# Tuning an antibody Fv against a ricin B lectin domain

A phenylalanine stands out on one loop of this target, a ricin B lectin domain-containing protein from Entomobryomorpha. In the starting antibody Fv, aromatic side chains from both the heavy and light chains meet its ring.

Target sequence: MTRNHIWAKNSASRCAVVLILISIWSVSNTNAGMDEFLRDAMYSIQSASDRGYLTLRESPMNTYKIIQPEPWGNEKSQKWMVFDFQSIGLYDFTPVMFNTTDNMVTYEASKNVYTFKRQWKVTLVTVDKYQIRNPESTLCLTNIGSYKEVTEKTCHPRLPLNQLWKFRMHKQ

Starting Fv: VH: EVQLVQSGAEVKKPGASVKVSCKASGYTFTNHKLYWVRQAPGQGLEWIGEIIVFNGVANFNEKFKSRATLTVDTSTSTAYLELSSLRSEDTAVYYCARRSREDYWGQGTLVTVSS VL: DIQMTQSPSSLSASVGDRVTITCKASQNIKDYLAWFQQKPGKAPKGLIRSASHLYSGVPSRFSGSGSGTDFTLTISSLQPEDFATYYCQQLRNRPWTFGQGTKVEIK

Modelled complex:
């Protein structure tokens, strides 16, 4: 009785679906941001603020790869194989385009000569929206506008939509 | 049920090559990475490398990079490890593994390198 | 490369004993550590991921703790099926290095 009551009250922020809110049981008292609900699959990753999709492009001078939100074009550059790295709450983001040097690299990483390890911390923060965070700096991947390279910024506690992302699974 | 079934034991001479297969079933093969690990008799575990099945891109432990090749055949859902220029210290059980939300290992393939 | 050092290399214990195995990383690996069990002639079996999270189907007598450089696997009440070799593995940076193993034997 009291156990179910407590879990029902506490489950809203931790679980993605009504079933979980009604029946969440055995794990509700953790506030860990580990997201074990994102299955290994091919995804397109949509910004919650402008509905643009993370898109891999080469810079105009061909000196580095950039990642920016763009309207859906059903391109390989907008598709990512996302792998939970041994369930440690980190995910590899591998572009569907065939290139081992392609990686999700932010402006902050390139500017600070920070070496990304291709892994990101993905945390479910609302029903269907995730934060994508650098596992070293803890900064949030941030949409700053269509066709503008994404940045990393301090994760704002009010959960602005430009720091939230939806993962659109592709069937294979 | 997820299964990784490996090819049978091999006996090789120094300088030869070996190719170990790992046939996957029970899941979408292209949605995952596969890892290769070996274990010499009476010894611990050693990571050899990993391959992204979808695009065939591999990463290697530097120790093996010059001699190891990882490939996949998506039409048969099979991954391959090839190790060339074999030495006696390459004698080991070789494992493939799918290590993600759930942890699945092949049964192992003993490769014996002796003159 | 990140070096992983387990202790002890082996131990003898009786059924019902509390067993503690430690793993030390040569540098900060946060909680990017897994534990495995291996019985003779068998493939390794995942026990713990993210330093403290049990894989599905792993008995609750197994627990893991630690972060940074010092990690512990605990078996609260050793059972006959727990006599095996245990390995830690760091998952912070390639190469994904393993500890040398800890053999748990019947006393």
């Amino acid at each position: 009785m009291t156990r179910n009551h407590i879990w029902a009250k506490n489950s809203a922020s931790r679980c993605a679906v009504v079933l979980i809110l009604i029946s969440i049981w055995s794990v509700s008292n953790t506030n860990a941001g580990m997201d074990e609900f994102l299955r290994d699959a091919m995804y397109s990753i949509q910004s919650a603020s402008d509905r643009g999709y993370l898109t891999l492009r080469e810079s105009p001078m061909n000196t580095y790869k950039i990642i920016q939100p763009e309207p859906w074009g059903n391109e390989k550059s907008q598709k990512w194989m996302v792998f939970d790295f041994q369930s440690i709450g980190l995910y590899d983001f591998t572009p569907v385009m065939f290139n081992t040097t392609d990686n999700m690299v932010t402006y902050e990483a390139s500017k600070n000569v920070y070496t990304f390890k291709r892994q990101w911390k993905v945390t479910l923060v609302t029903v269907d929206k995730y934060q994508i965070r650098n596992p070293e700096s803890t900064l949030c991947l941030t949409n700053i506008g269509s066709y503008k390279e994404v940045t990393e910024k301090t994760c704002h506690p009010r959960l602005p939509l430009n720091q939230l992302w939806k993962f659109r699974m592709h069937k294979q | 049920e997820v299964q990784l079934v490996q090819s049978g034991a091999e006996v090789k001479k120094p300088g030869a090559s070996v190719k170990v297969s790992c046939k996957a079933s029970g899941y979408t093969f292209t949605n995952h990475k596969l890892y290769w690990v070996r274990q010499a008799p009476g010894q611990g575990l050693e990571w050899i490398g990993e391959i992204i099945v979808f695009n065939g891109v591999a990463n290697f432990n530097e120790k093996f990079k010059s001699r190891a090749t990882l490939t996949v055949d998506t039409s048969t859902s099979t991954a391959y490890l090839e190790l060339s220029s074999l030495r006696s210290e390459d004698t080991a059980v070789y494992y493939c593994a799918r290590r993600s939300r759930e942890d699945y290992w092949g049964q192992g393939t003993l490769v014996t390198v002796s003159s | 490369d990140i070096q992983m050092t387990q202790s002890p290399s082996s131990l003898s214990a009786s059924v019902g004993d509390r067993v503690t195995i430690t793993c030390k990383a040569s540098q900060n690996i946060k909680d990017y550590l897994a534990w495995f069990q291996q019985k003779p002639g068998k493939a390794p079996k995942g026990l713990i991921r993210s330093a403290s999270h049990l894989y599905s189907g792993v008995p609750s007598r197994f627990s893991g703790s630690g972060s940074g450089t010092d990690f512990t696997l605990t078996i609260s009440s050793l059972q006959p099926e727990d006599f095996a070799t245990y390995y830690c593995q760091q998952l912070r940076n390639r190469p994904w290095t393993f500890g040398q193993g800890t053999k748990v034997e019947i006393k």

That phenylalanine is target F85. Numbering runs sequentially along each chain, and antibody residues are always marked heavy or light. Every structure and binding effect here is computed rather than measured. Each round mutates the parent sequence, meaning the best design so far, and mutations carry forward only if the variant beats it.

## Round 1: heavy 54, light 32

The mutations are F to T at heavy position 54, which rests on target M81 and V96, and Y to K at light position 32, which covers target I88 and L90. Together they sharply decrease predicted affinity. The variant cannot be placed reliably, but stripping aromatic rings from hydrophobic patches is a plausible cause.

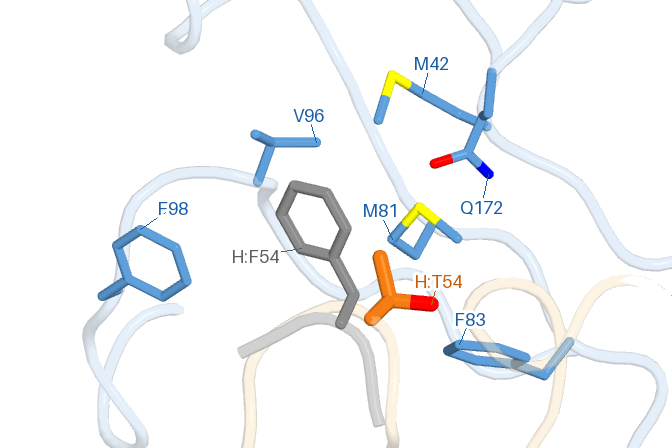
F (gray) to T (orange) at heavy position 54, overlaid on the parent pose, with target residues including M81 and V96 in blue. In every panel, a dashed line is a polar contact in that particular model; the text goes by what most predictions agree on, which may be fewer bonds.

## Round 2: heavy 54 and 100

F to Y at heavy position 54 adds a hydroxyl beside target M81 and V96. S to I at heavy position 100 replaces a residue that hydrogen-bonds to target D40 and, through its backbone, S87. This variant is expected to bind far less tightly than the parent sequence. Its contacts are uncertain, though either mutation could mismatch the polarity of its surroundings.

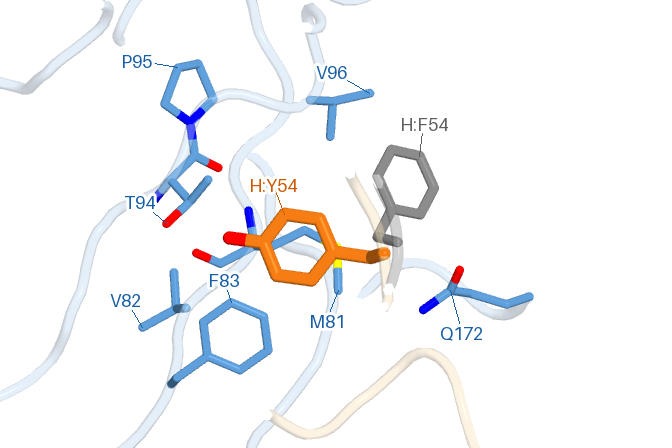
F to Y at heavy position 54, overlaid on the parent pose near target M81, F83 and V96.

## Round 3: heavy 101, light 49

R to S at heavy position 101 changes a residue that grazes target F37, D84 and S87, and R to Y at light position 49 changes one lying against target S87. The computed binding call is a loss. No dependable structure emerges, but removing positive charge near an acidic surface may contribute.

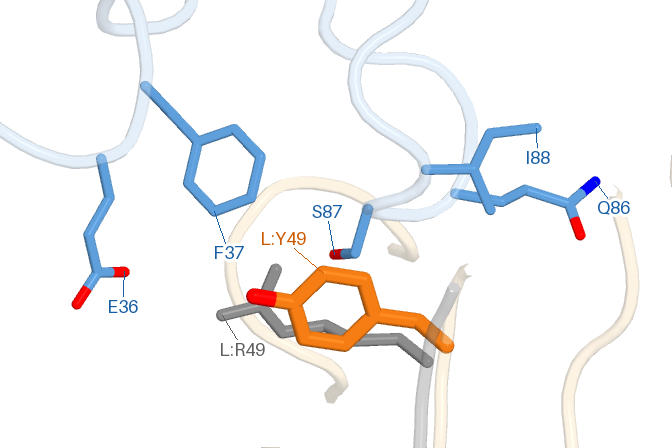
R to Y at light position 49, with target E36, F37 and S87.

## Round 4: heavy 31 and 101, light 49

N to S at heavy position 31 shortens a residue that touches target A41 and hydrogen-bonds to Q172. With it come R to D at heavy position 101 and R to Q at light position 49, both near target S87. Here's the takeaway: predicted binding deteriorates badly. The geometry is unresolved, though the new aspartate might repel target D84.

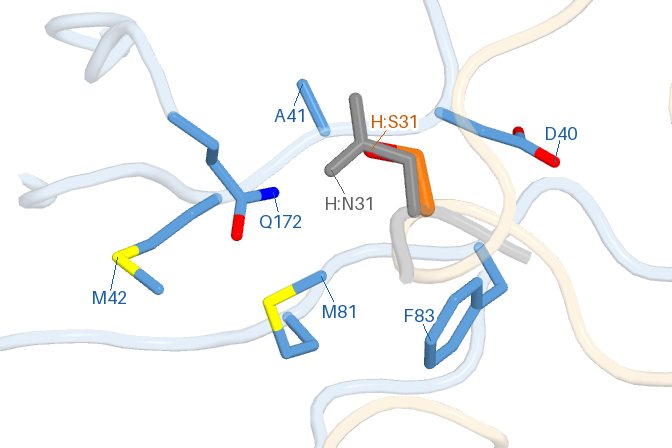
N to S at heavy position 31, overlaid on the parent pose near target A41 and Q172.

## Round 5: heavy 31, light 32

N to D at heavy position 31 alters the partner of target A41 and Q172, while Y to S at light position 32 removes the ring over target I88 and L90. When the pair is modeled, the complex is strongly destabilized. With no trustworthy pose, lost hydrophobic cover and an added acid near target D40 are both suspects.

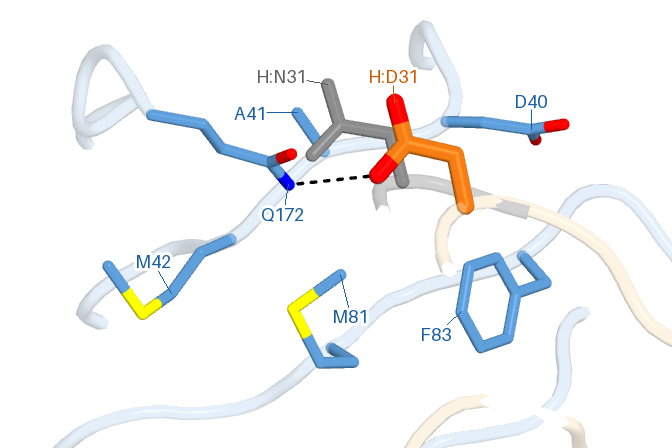
N to D at heavy position 31, with target D40, A41 and Q172.

## Round 6: heavy 32, 33 and 99

The heavy chain takes H to F at position 32, K to V at position 33 and R to S at position 99. The histidine hydrogen-bonds to target D40, the lysine touches target F83 and salt-bridges D92, and the arginine hydrogen-bonds to target Q86. According to the prediction, the variant binds far worse than the parent sequence. Its placement is unclear, but losing so much polar pairing probably hurts.

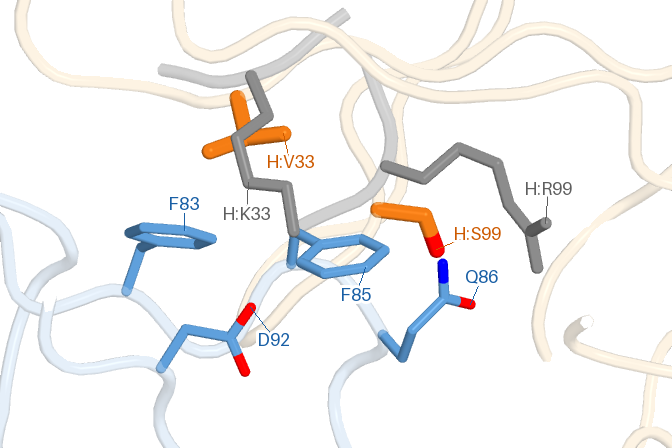
R to S at heavy position 99 and K to V at heavy position 33, with target F83, F85, Q86 and D92.

## Round 7: heavy 31 and 99, light 91

This round makes N to H at heavy position 31 (beside target A41 and Q172), R to H at heavy position 99 (bonded to target Q86) and L to H at light position 91 (against target Q86 and I88). The combination greatly decreases modeled affinity. New contacts cannot be assigned, but histidine may supply neither arginine's reach nor leucine's nonpolar surface.

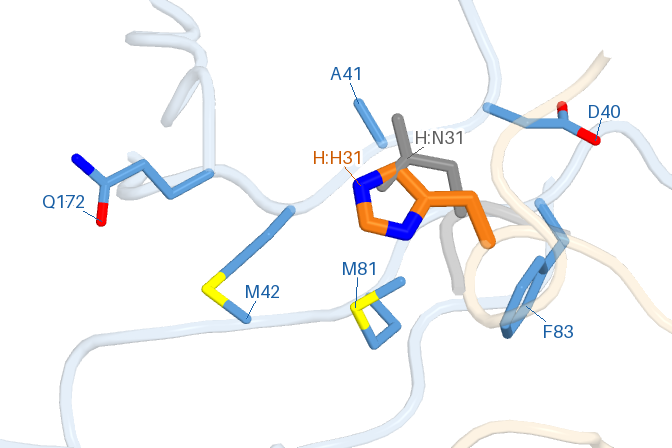
N to H at heavy position 31, with target D40, A41 and Q172.

## Round 8: heavy 31 and 54

N to S at heavy position 31, next to target A41 and Q172, now accompanies F to L at heavy position 54, over target M81 and V96. Expect weaker binding than with the parent sequence. The drop is milder than in the earlier heavy F54 rounds, perhaps because leucine stays hydrophobic, but the companion mutations differ and the pose is uncertain.

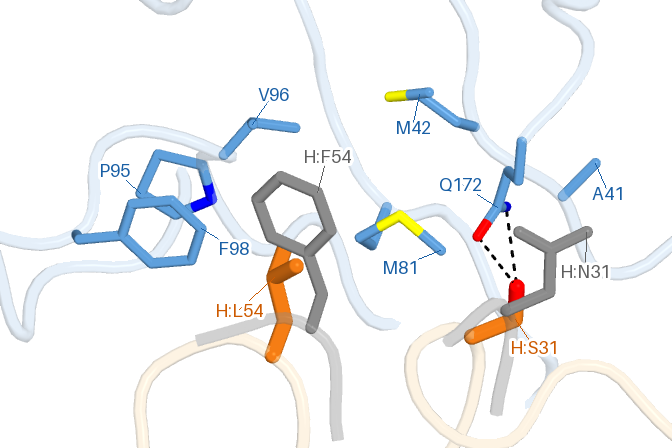
N to S at heavy position 31 and F to L at heavy position 54, with target A41, M81, V96 and Q172.

## Round 9: heavy 32, light 91

H to Y at heavy position 32 enlarges a hydrogen-bond partner of target D40, and L to Q at light position 91 makes the contact with target Q86 and I88 polar. The predicted binding call is a large loss. No reliable structure shows why; crowding at target D40 or poorer burial of I88 could be responsible.

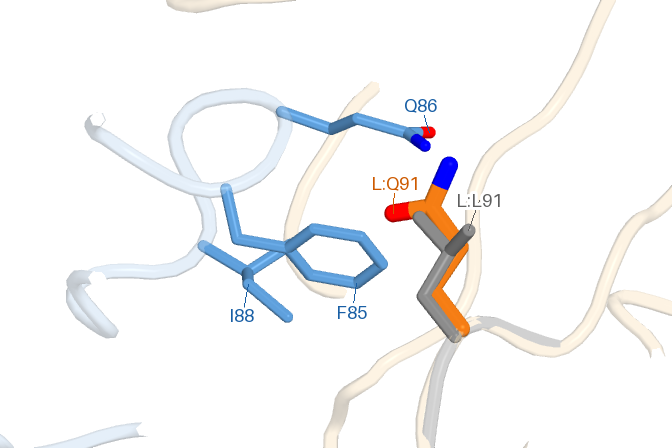
L to Q at light position 91, overlaid on the parent pose near target F85, Q86 and I88.

## Round 10: heavy 33 and 100, light 92

K to Y at heavy position 33 and R to N at light position 92 replace the salt-bridge partners of target D92 and E136, respectively. S to F at heavy position 100 replaces the hydroxyl bonded to target D40. The takeaway is that computed binding deteriorates steeply. The arrangement is unresolved, leaving lost charge and added bulk as possible causes.

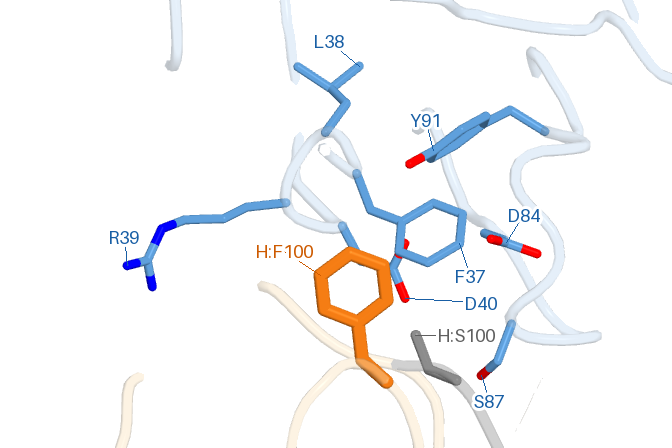
S to F at heavy position 100, with target F37, D40, D84 and S87.

## Round 11: heavy 54 and 100

F to R at heavy position 54 changes the ring on target M81 and V96, and S to I at heavy position 100 again changes the partner of target D40 and S87. In the model, the complex is severely destabilized. No pose is convincing, but a charge on a greasy patch and a hydrocarbon beside an acid both look unfavorable.

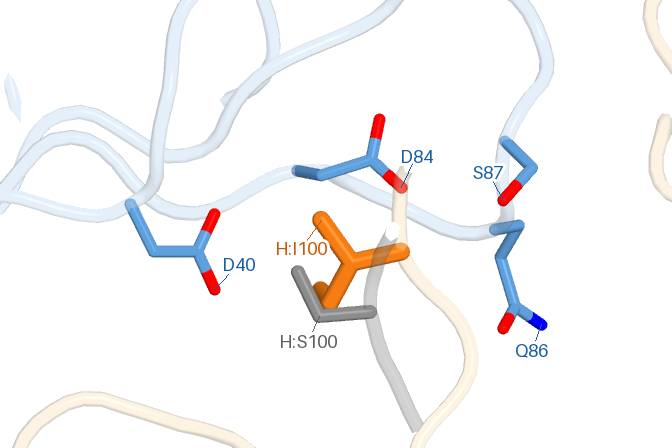
S to I at heavy position 100, with target D40, D84, Q86 and S87.

## Round 12: heavy 35, light 49

Y to V at heavy position 35 removes a ring that meets target F85, and R to H at light position 49 shortens the residue against target S87. The prediction has this variant binding far better, and it becomes the parent sequence.

Light H49 hydrogen-bonds to both the side chain and backbone of target S87, while heavy V35 makes no consistent target contact. Heavy K33 trades its salt bridge with target D92 for a hydrogen bond to Q86, heavy N55 reaches target T94, and heavy R101 bonds to the target L38 backbone. Heavy H32 loses its bond to target D40. The smaller valine may let the target F85 loop settle differently, but neither mutation is tested alone.

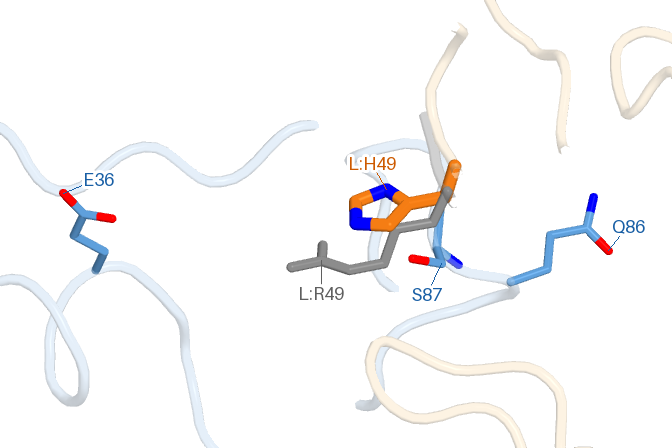
R to H at light position 49, with target E36, Q86 and S87.

## Round 13: light 30 and 55

K to H at light position 30 replaces a hydrogen-bond donor to the target P135 backbone, and Y to F at light position 55 trims a residue touching target S87. The pair markedly decreases predicted affinity. Neither new residue stays in contact, and although light W96 gains target T115, heavy R101 loses target L38 and D40. The lysine's reach, the tyrosine's hydroxyl or both may help seat the antibody.

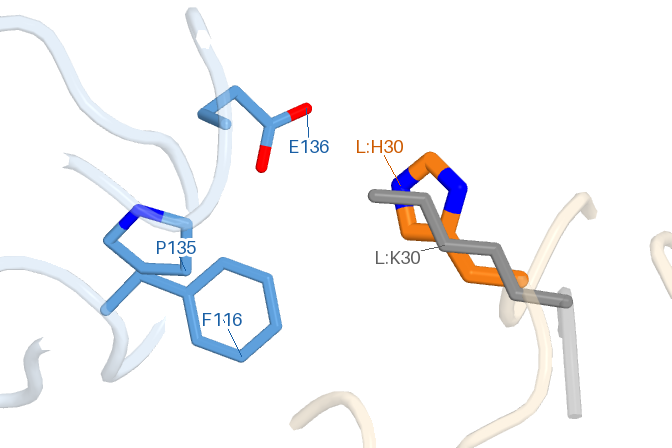
K to H at light position 30, with target F116, P135 and E136.

## Round 14: heavy 30 and 100, light 91

The mutations are T to D at heavy position 30 (skimming target M81 and Q172), S to E at heavy position 100 (now against target D84) and L to K at light position 91 (on target Q86 and I88). The variant is predicted to bind much less tightly than the parent sequence. Its contacts are unknown, but repulsion from target D84 or a buried lysine could account for that.

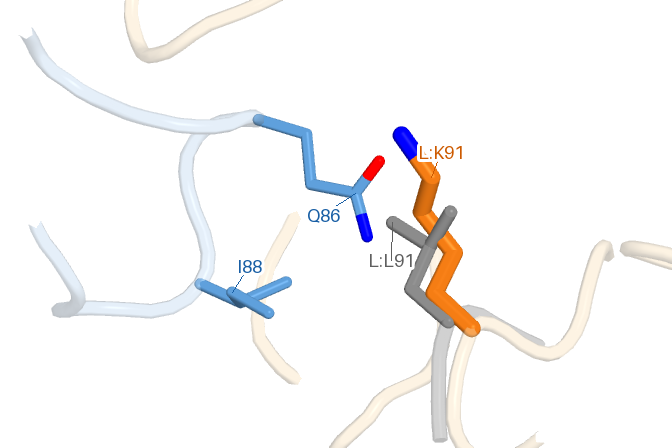
L to K at light position 91, overlaid on the parent pose near target Q86 and I88.

## Round 15: heavy 33, light 91 and 93

K to H at heavy position 33 changes a residue touching target F83 and F85 and bonded to Q86. L to P at light position 91 alters the contact with target Q86 and I88, and N to V at light position 93 replaces a hydrogen-bond partner of target T115. The modeled binding call is a large loss.

Heavy H33 lies against target F83, F85 and D92, light P91 retains only target I88, and light V93 disengages. Hydrogen bonds to target D40 return elsewhere, apparently too little to offset losses that include target Q86 and T115.

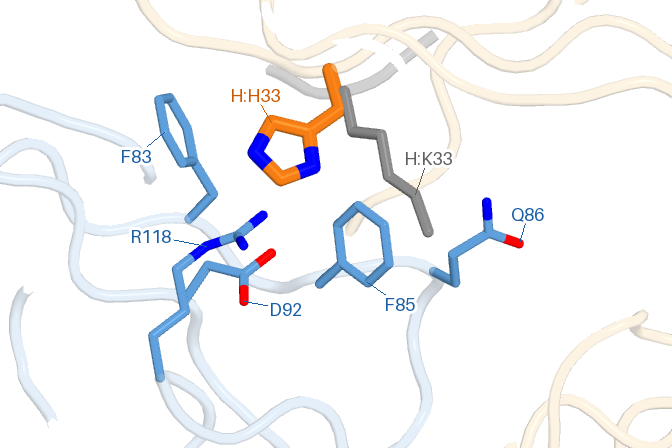
K to H at heavy position 33, with target F83, F85, Q86 and D92.

## Round 16: heavy 57, 99 and 100

The heavy chain takes V to I at position 57 (on target T101), R to G at position 99 (brushing target F85, Q86 and S87) and S to M at position 100 (against target D84). The upshot is that predicted binding deteriorates greatly. There is no firm pose, but glycine may loosen CDR-H3, and methionine may not fit.

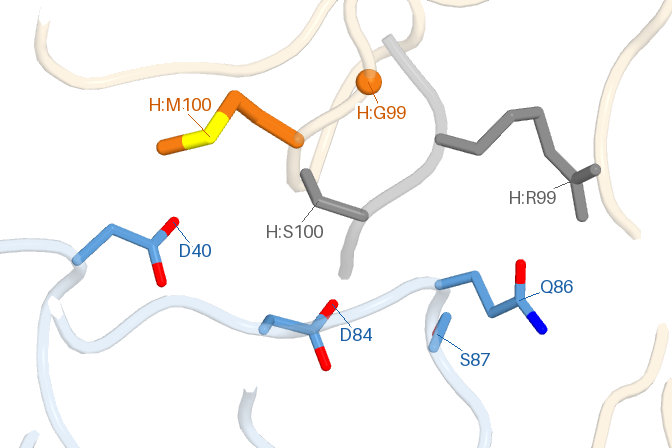
S to M at heavy position 100 and R to G at heavy position 99, overlaid on the parent pose near target D40, D84, Q86 and S87.

## Round 17: heavy 102, light 49 and 94

E to L at heavy position 102 changes a residue with no lasting target contact. H to R at light position 49 swaps the hydrogen-bond partner of target S87 back to the original, and R to E at light position 94 reverses a charge at the fringe of target F85 and T115. When these are modeled, the complex is stabilized, and the variant becomes the parent sequence.

The pose shifts. Heavy L102 rests on target Q86, and light E94 meets target K117. Light R49 salt-bridges target E36, touches F37 and bonds to the S87 backbone, while heavy K33 regains its salt bridge with target D92. Better charge matching is a reasonable inference, though no single mutation can take the credit.

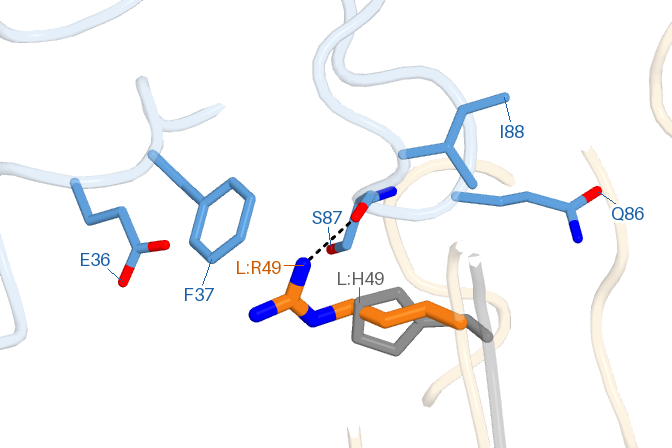
H to R at light position 49, with target E36, F37 and S87.

## What this target wants

The best design overall comes from round 17: VH: EVQLVQSGAEVKKPGASVKVSCKASGYTFTNHKLVWVRQAPGQGLEWIGEIIVFNGVANFNEKFKSRATLTVDTSTSTAYLELSSLRSEDTAVYYCARRSRLDYWGQGTLVTVSS VL: DIQMTQSPSSLSASVGDRVTITCKASQNIKDYLAWFQQKPGKAPKGLIRSASHLYSGVPSRFSGSGSGTDFTLTISSLQPEDFATYYCQQLRNEPWTFGQGTKVEIK

It carries Y to V at heavy position 35, E to L at heavy position 102 and R to E at light position 94. It is predicted to bind far better than the starting Fv, with a confidently modeled interface.

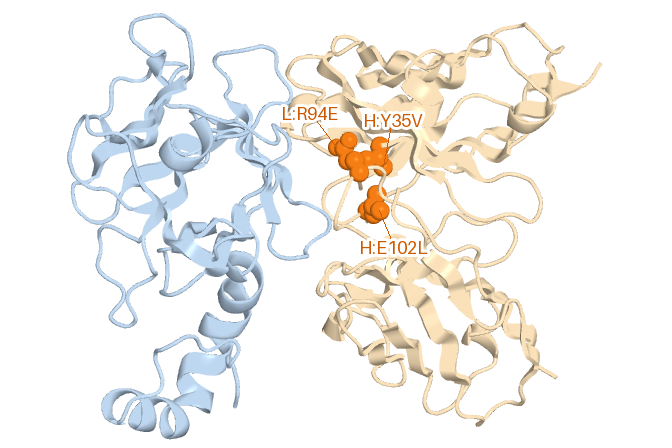
The whole final complex, with the target pale blue, the antibody pale orange and side chains that differ from the start as orange spheres.

The predictions favor hydrophobic cover: heavy F54 on target M42, M81 and V96, light Y32 on target I88 and L90, and light L91 and W96 around target F85.

They also favor positive side chains facing the target's acids: heavy K33 and R99 at target D92, light K30 and R92 at target E136, and light R49 at target E36, although histidine also serves at light 49. Compact polar residues suit heavy 31, bonded to target Q172, and heavy 100, bonded to target D40. The predicted gains come with a smaller residue at heavy 35, a nonpolar one at heavy 102 and an acid at light 94.

The models argue against bulk at heavy 100, polar residues or proline at light 91, and replacing heavy K33, F54 or R99 or light Y32. Every round changes several residues together, so treat each single-position preference as an inference.